# A nanobody against the helical face of an HPt domain

The surface covered by this nanobody was built from helices, with leucines and valines lying among serines, a tyrosine and several charged side chains. It belonged to an HPt domain-containing protein from Pseudoalteromonadaceae. All structures and effects on binding described here were computed predictions, not measurements.

Target sequence: MIDNTVFSQLEQDVGPELAKKLLQVYVTESKKVIDNLIDPTKQQEIEINAHSLKSSSLSYGALELGKLCGQIEVKANERQFDSQLSNLISQAEHQSITTFKHAERLINGS

Starting nanobody: QWQLVESGGGLVQAGGSLRLSCTASGFTSSKTIIGWYRQTAGNEREWVAWILSGGQTIYADSVKGRFTISRDNAKNTVYLQMNSLKPEDTAVYYCAALVKSEYRPRLELYWGQGTPVTVSS

Here is the predicted structure of the unmutated complex.
């Protein structure tokens, strides 16, 4: 879910039109990062992708997704490629579906 | 802590071109969203073009196809190439940056001082 306080502050700072365009780019690019995280052939990229998605998610108020990506980043940095990491990645994928659906409502709604 | 310095403004004839530069200091530039606003006399600032940390670009409809935003990370500089300039492009152009807060999970907006651009008929 997108935190209302974080997104409302962005809208206030840059205006609603630009805030929605920035959020749309976040959704589009973050879907690609999720696809990379779940791709079993890209295990060596997990830390970089998790770091990127953590950073962008926190910036736009996707706080739950950002927290999951932070946990993924730590395990990948410590080279702990275990079932707990796979579970965290699955949780991040599921959380992303809810988060991006909410973001799309903010982009398209009033 | 943050500093944005614009340059490249001036007087140009309609149909001409101008390149604005914005050099940033006091932050990690490759992780920053940087762009341009402009303000005409008697009006609010309007956004013009933005480049995101991943290299994605966003343009206002009024400048799409004429303006190009780009970044040189080695120089910590963002450029606005303005082509096919019109008198209505006359404005003060402000560099702006959305910077990640170290203390809060959000972006904070910072402004440069502005560089005037005049497009004569």
């Amino acid at each position: 879910m997108i935190d209302n306080t974080v997104f409302s502050q962005l809208e206030q700072d840059v205006g609603p039109e630009l805030a929605k365009k920035l959020l749309q780019v976040y959704v589009t690019e973050s879907k690609k990062v999720i696809d990379n995280l779940i791709d079993p052939t890209k295990q060596q990229e997990i830390e970089i992708n998790a770091h990127s998605l953590k950073s962008s998610s926190l910036s736009y108020g996707a706080l739950e997704l950002g927290k999951l990506c932070g946990q993924i980043e730590v395990k990948a940095n410590e080279r702990q490629f275990d079932s707990q990491l796979s579970n965290l990645i699955s949780q991040a994928e599921h959380q992303s579906i809810t988060t991006f659906k909410h973001a799309e409502r903010l982009i398209n709604g009033s | 802590q943050w500093q944005l310095v614009e340059s490249g403004g001036g007087l140009v004839q309609a149909g001409g071109s101008l390149r604005l530069s914005c050099t940033a200091s006091g932050f990690t530039s490759s992780k920053t969203i940087i762009g341009w606003y402009r303000q005409t006399a008697g009006n609010e600032r309007e956004w013009v073009a933005w480049i995101l940390s991943g290299g994605q670009t966003i343009y206002a409809d009024s400048v799409k196809g004429r303006f190009t935003i780009s970044r040189d990370n080695a120089k910590n500089t963002v450029y606005l190439q303005m082509n096919s300039l019109k008198p209505e492009d006359t404005a003060v152009y402000y560099c702006a940056a959305l910077v990640k807060s170290e203390y809060r999970p959000r972006l904070e907006l910072y402004w440069g001082q502005g560089t005037p651009v005049t497009v004569s008929s």

Residues are numbered sequentially along each chain, not by an antibody scheme. Each design was made from the best design so far, initially the starting nanobody.

## Design 1: S29V and K31R

Ser29 and Lys31, in the binder's CDR1, had no steady contact with the target. Changing them to valine and arginine brought a decline in predicted affinity. Neither new residue engaged the target, but the pose shifted, and the hydrogen bond from framework Tyr37 moved from the backbone of target Val14 to that of Asp13. The changes could not be judged separately, and both were dropped.

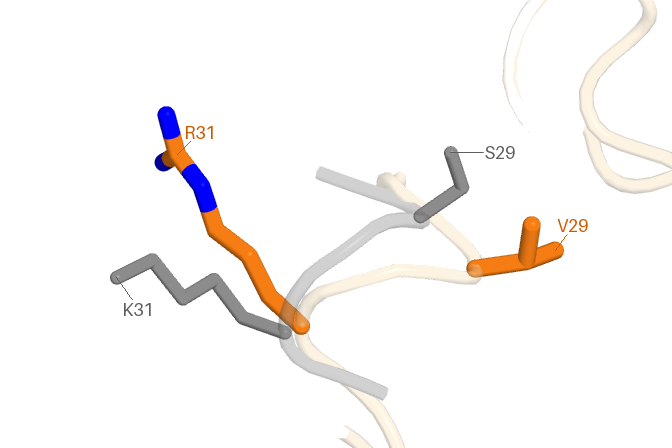
S29V and K31R, with the old binder laid onto the new pose, old side chains gray and new ones orange; target residues, otherwise blue, are too distant to appear. The close-ups each come from a single predicted structure, whose polar contacts are dashed; the text counts only contacts that most of the models share.

## Design 2: L52Y

Leu52 in CDR2 rested against target Leu22 and Val25. With tyrosine there, modelled binding was far worse than for the starting nanobody. No reliable pose emerged, and the long, polar-tipped ring may have been too large for this aliphatic patch.

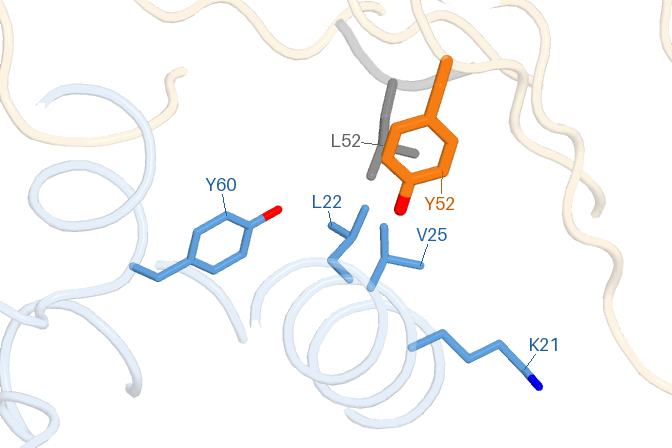
L52Y with target Lys21, Leu22, Val25 and Tyr60.

## Design 3: I58N

Ile58, also in CDR2, lay against target Lys21 and Val25. The prediction for asparagine was that binding went sharply down. The variant could not be placed with confidence. An amide probably made a poor partner for valine and the hydrocarbon stem of lysine.

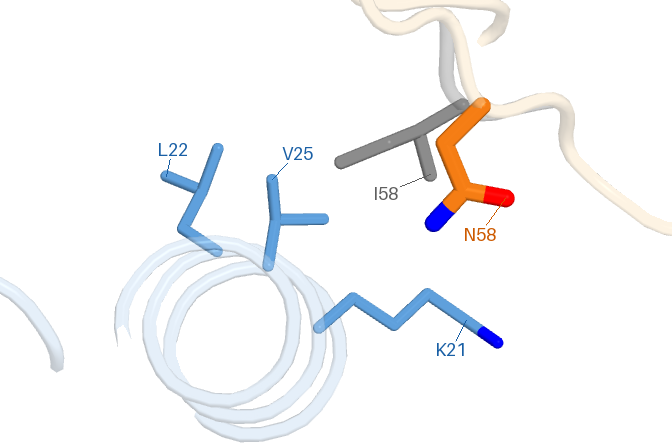
I58N laid onto the earlier pose, with target Lys21, Leu22 and Val25.

## Design 4: L52I

Binder Leu52, touching target Leu22 and Val25, was changed to its isomer isoleucine. Predicted affinity showed no real departure from the best design so far. Ile52 kept only the Val25 contact, and binder Gln56 stopped packing against target Glu29. A similar size and character apparently sufficed where tyrosine had not, but leucine stayed.

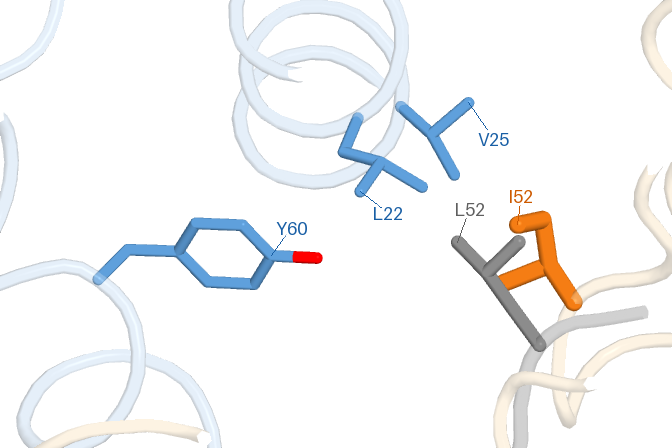
L52I with target Leu22, Val25 and Tyr60.

## Design 5: L109I

Leu109 in CDR3 covered target Asp13 and Val14. The isoleucine variant was about equivalent in computed binding and was not kept. It touched Asp13 but no longer Val14, suggesting that this particular contact contributed little.

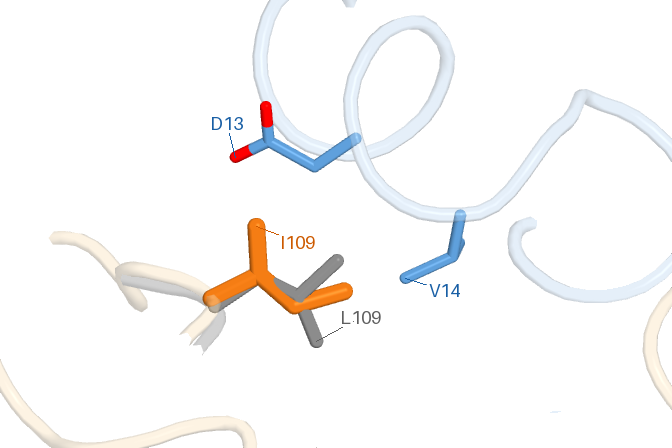
L109I with target Asp13 and Val14.

## Design 6: R106G

Arg106 in CDR3 leaned on target Gln9. When glycine replaced it, predicted binding went up by a wide margin. The backbone of Gly106 formed a hydrogen bond with the backbone of target Leu58, and binder Leu107 gained contact with target Tyr60. Having no side chain, glycine probably let the loop approach the helix closely or adopt a shape difficult for other residues. This became the best design so far.

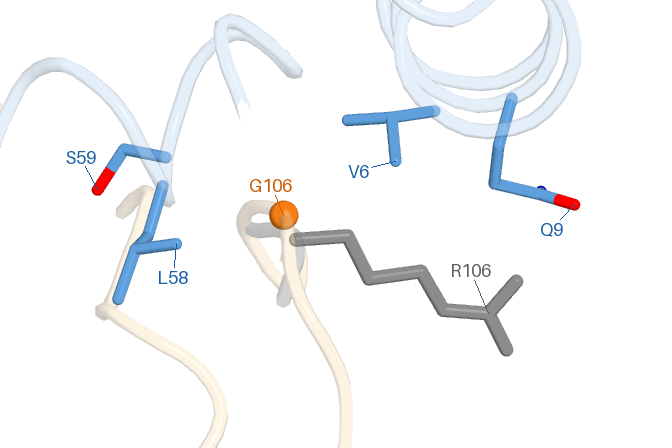
R106G with target Val6, Gln9, Leu58 and Ser59.

## Design 7: I58L

Binder Ile58, which now touched target Lys21, was changed to leucine. Expected affinity scarcely departed from that of the best design so far. The leucine reached target Leu22 as well as Lys21. Set beside the asparagine result, this suggested that hydrophobic character mattered more than branching. Isoleucine was retained.

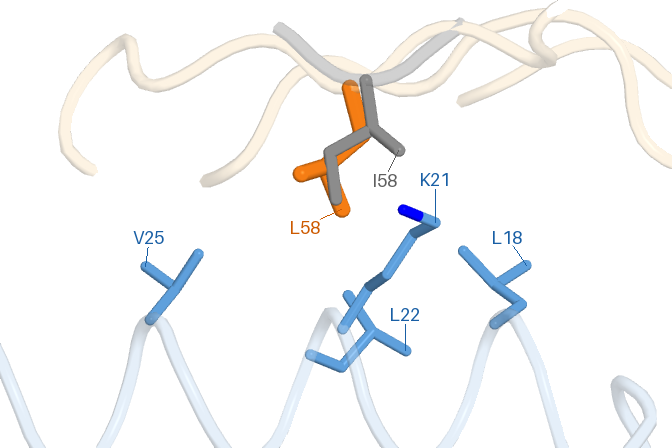
I58L with target Leu18, Lys21, Leu22 and Val25.

## Design 8: P105L

Pro105 in CDR3 sat against target Leu63. With leucine in its place, modelled binding was worse than for the best design so far. Leu105 still met Leu63, and binder Arg104 gained a salt bridge to target Asp13. However, binder Gly106 lost its backbone hydrogen bond and Leu107 left target Tyr60. Those losses apparently outweighed the new charge pair.

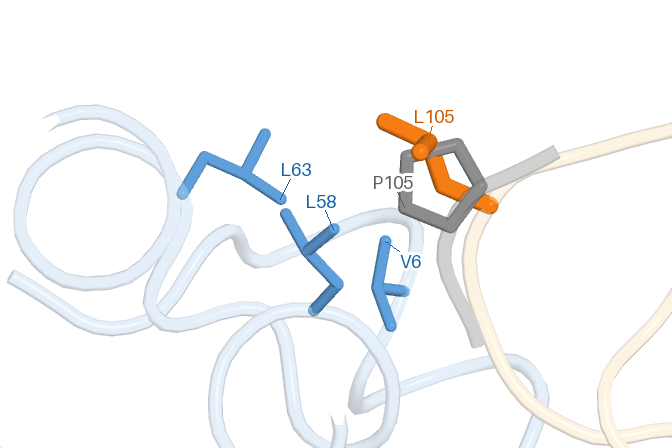
P105L with target Val6, Leu58 and Leu63.

## Design 9: P105L and G106Y

Leucine replaced binder Pro105, which touched target Leu63, while tyrosine replaced Gly106, the backbone partner of target Leu58. Computed binding was steeply down, and no dependable pose was found. Because P105L alone had cost less, the tyrosine probably added to the damage, perhaps by crowding the loop away from the helix.

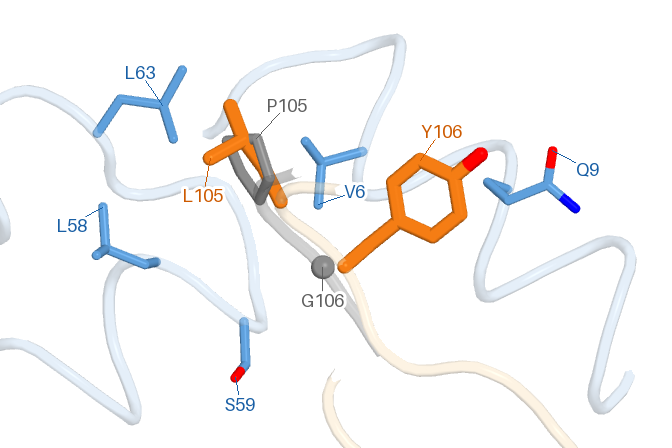
P105L and G106Y with target Val6, Gln9, Leu58, Ser59 and Leu63.

## Design 10: G106L

Binder Gly106, hydrogen-bonded to target Leu58, was changed to leucine with Pro105 left intact. Predicted affinity showed a large decline from the best design so far. The pose was too uncertain to assign contacts, but the result fitted the idea that the loop's close approach left no room for a bulky side chain.

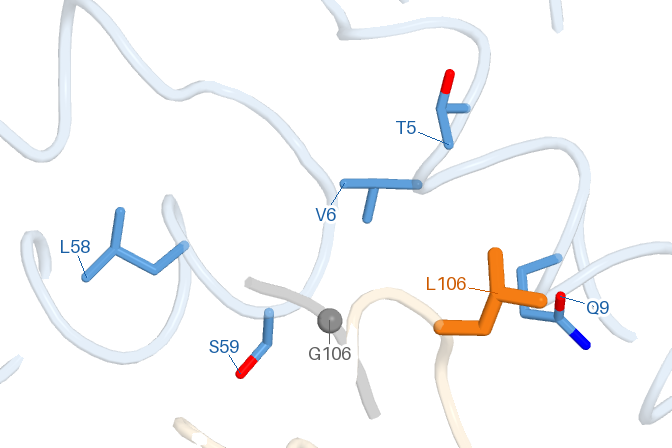
G106L laid onto the earlier pose, with target Thr5, Val6, Gln9, Leu58 and Ser59.

## Design 11: T28P and K100P

Prolines replaced Thr28 in CDR1, which had no steady target contact, and Lys100 in CDR3, which by now only grazed target Ser55 and Ser59. Against the best design so far, the pair was predicted to bind better. Pro28 made no lasting contact and Pro100 merely brushed Ser59, so contacts did not explain the gain. Proline restricts the backbone and may have steadied either loop, but neither change could be credited alone. Both were carried forward.

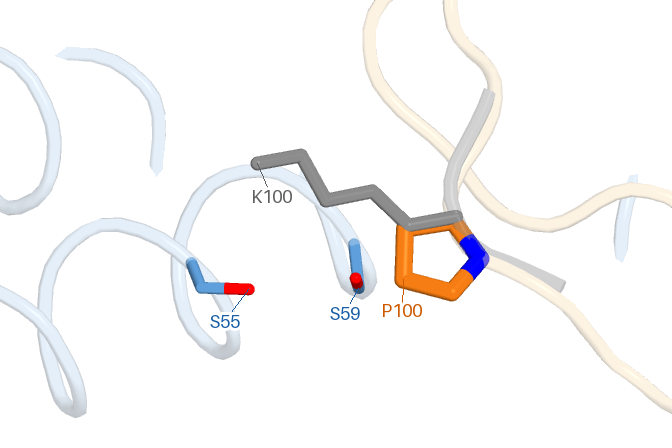
K100P with target Ser55 and Ser59.

## Design 12: W50V

Trp50 in CDR2 pressed against target Leu18. The prediction for valine was that binding went up. Val50 preserved that contact, although framework Tyr37 lost its hydrogen bond to the backbone of target Val14. The contacts offered no clear explanation, though a smaller hydrophobic group may have settled more easily against the helix. The change was kept.

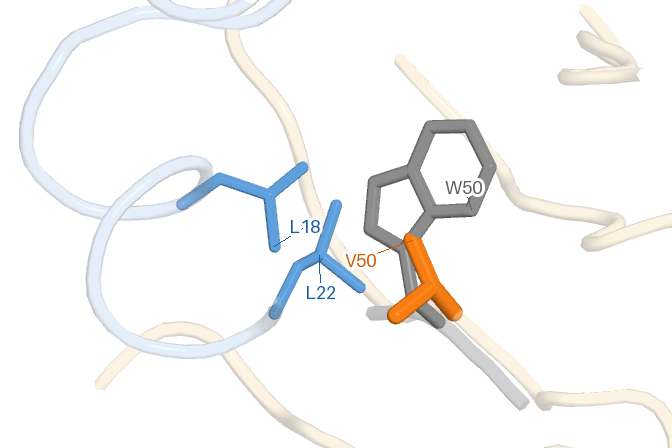
W50V with target Leu18 and Leu22.

## Design 13: Q56N

Gln56 in CDR2 touched target Val25 and hydrogen-bonded to Glu29. Shortening it to asparagine produced no appreciable shift in predicted affinity. Asn56 kept the Val25 contact without the hydrogen bond, while framework Trp47 gained a hydrogen bond to target Glu17. The lost bond was perhaps minor or offset by the new one. Glutamine remained.

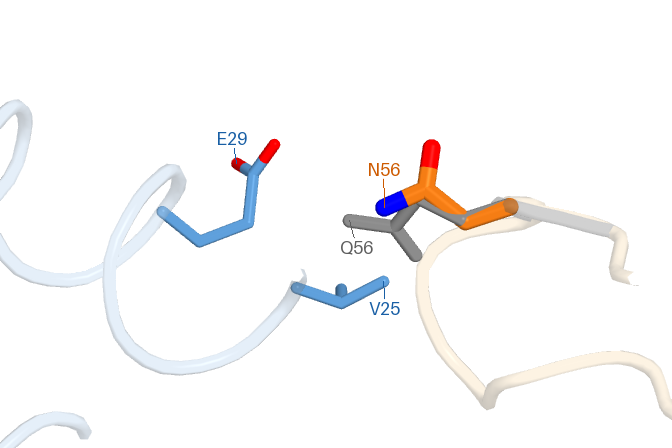
Q56N with target Val25 and Glu29.

## Design 14: P105Y

Binder Pro105, still against target Leu63, was changed to tyrosine. Modelled binding was roughly equivalent to that of the best design so far, and proline stayed. Tyr105 spanned target Leu58 and Leu63, and binder Leu98 picked up target Leu10. Unlike leucine at this position, tyrosine preserved the neighbouring backbone hydrogen bond, which may explain why it was tolerated.

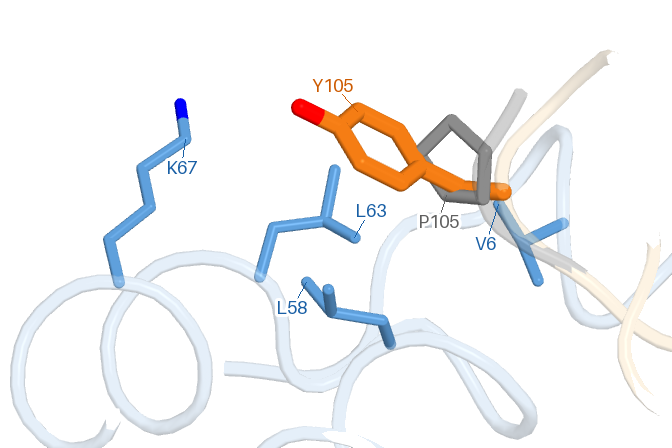
P105Y with target Val6, Leu58, Leu63 and Lys67.

## Design 15: K31S and L98K

By this stage, Lys31 in CDR1 hydrogen-bonded to target His51 and touched Ser55, while Leu98 in CDR3 rested on target Val14. With serine and lysine in their respective places, predicted binding was down. Ser31 hydrogen-bonded to Ser55, and Lys98 lay along target Asp13 and Val14, forming a salt bridge with Asp13. Binder Ile33 gained target Leu22, but binder Leu107 lost target Tyr60. The lost contacts, or the cost of a charge beside valine, may have been responsible. Neither change was tested alone or kept.

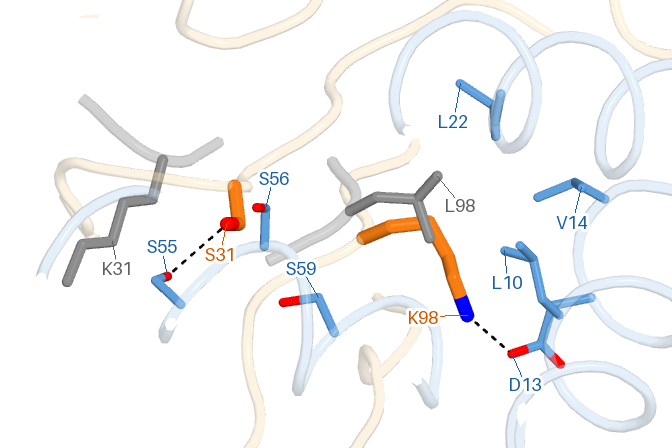
K31S and L98K with target residues including Asp13, Val14 and Ser55.

## Design 16: G106I

Isoleucine replaced binder Gly106, whose backbone was bonded to that of target Leu58. Computed affinity declined sharply from the best design so far. Ile106 reached target Val6 and binder Pro105 met Leu58, but the backbone hydrogen bond disappeared, as did the bond from binder Lys31 to target His51. Added hydrophobic contact seemingly could not replace the fit that glycine allowed.

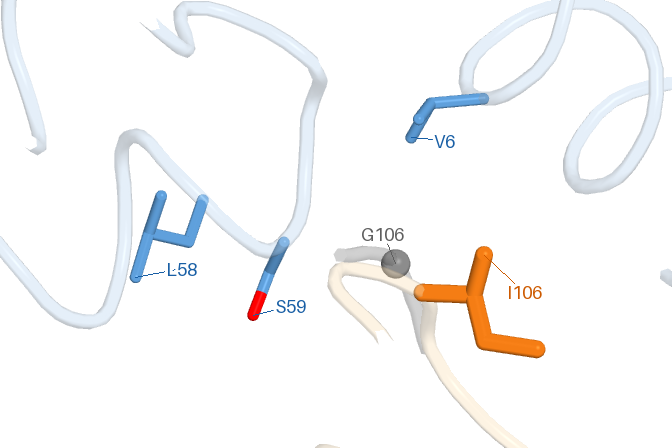
G106I with target Val6, Leu58 and Ser59.

## Design 17: Q56V

Binder Gln56, in contact with target Val25 and Glu29, was changed to valine. Predicted binding was essentially flat, and the change was not adopted. Val56 touched only Val25, while binder Trp47 hydrogen-bonded to target Glu17 and binder Leu98 reached target Leu10. As with asparagine, the bond to Glu29 appeared dispensable.

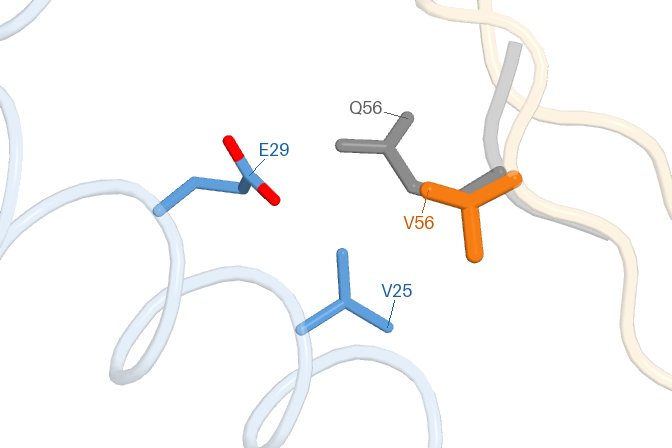
Q56V with target Val25 and Glu29.

## The design carrying T28P, W50V, K100P and R106G

Design 12 was the best overall. It was predicted to bind far better than the starting nanobody, and its interface was modelled with confidence.

Final sequence: QWQLVESGGGLVQAGGSLRLSCTASGFPSSKTIIGWYRQTAGNEREWVAVILSGGQTIYADSVKGRFTISRDNAKNTVYLQMNSLKPEDTAVYYCAALVPSEYRPGLELYWGQGTPVTVSS

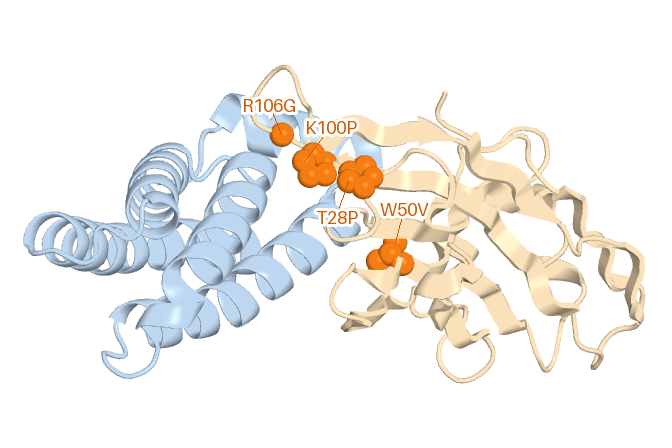
The final complex, with the target pale blue, the binder pale orange and the side chains that differ from the start as orange spheres.

## What this target wants from a binder

The predictions most clearly favoured glycine at binder position 106, with its backbone bonded to target Leu58 and the adjacent Leu107 lying on target Ser59 and Tyr60. Proline or tyrosine at binder position 105 preserved that arrangement.

Along target Leu18, Lys21, Leu22 and Val25, they favoured modest aliphatic side chains in CDR2: valine at 50, and leucine or isoleucine at 52 and 58. Framework Trp47 also covered this helix but was never varied. Binder position 56 accepted glutamine, asparagine or valine, and 109 accepted leucine or isoleucine. Prolines at 28 and 100 were supported only as a pair, as was keeping Lys31 and Leu98.

The predictions argued against bulky side chains at binder position 106, leucine at 105, tyrosine at 52, asparagine at 58 and the combination of S29V with K31R. They also favoured preserving the close fit of CDR3 over trading it for a salt bridge to target Asp13.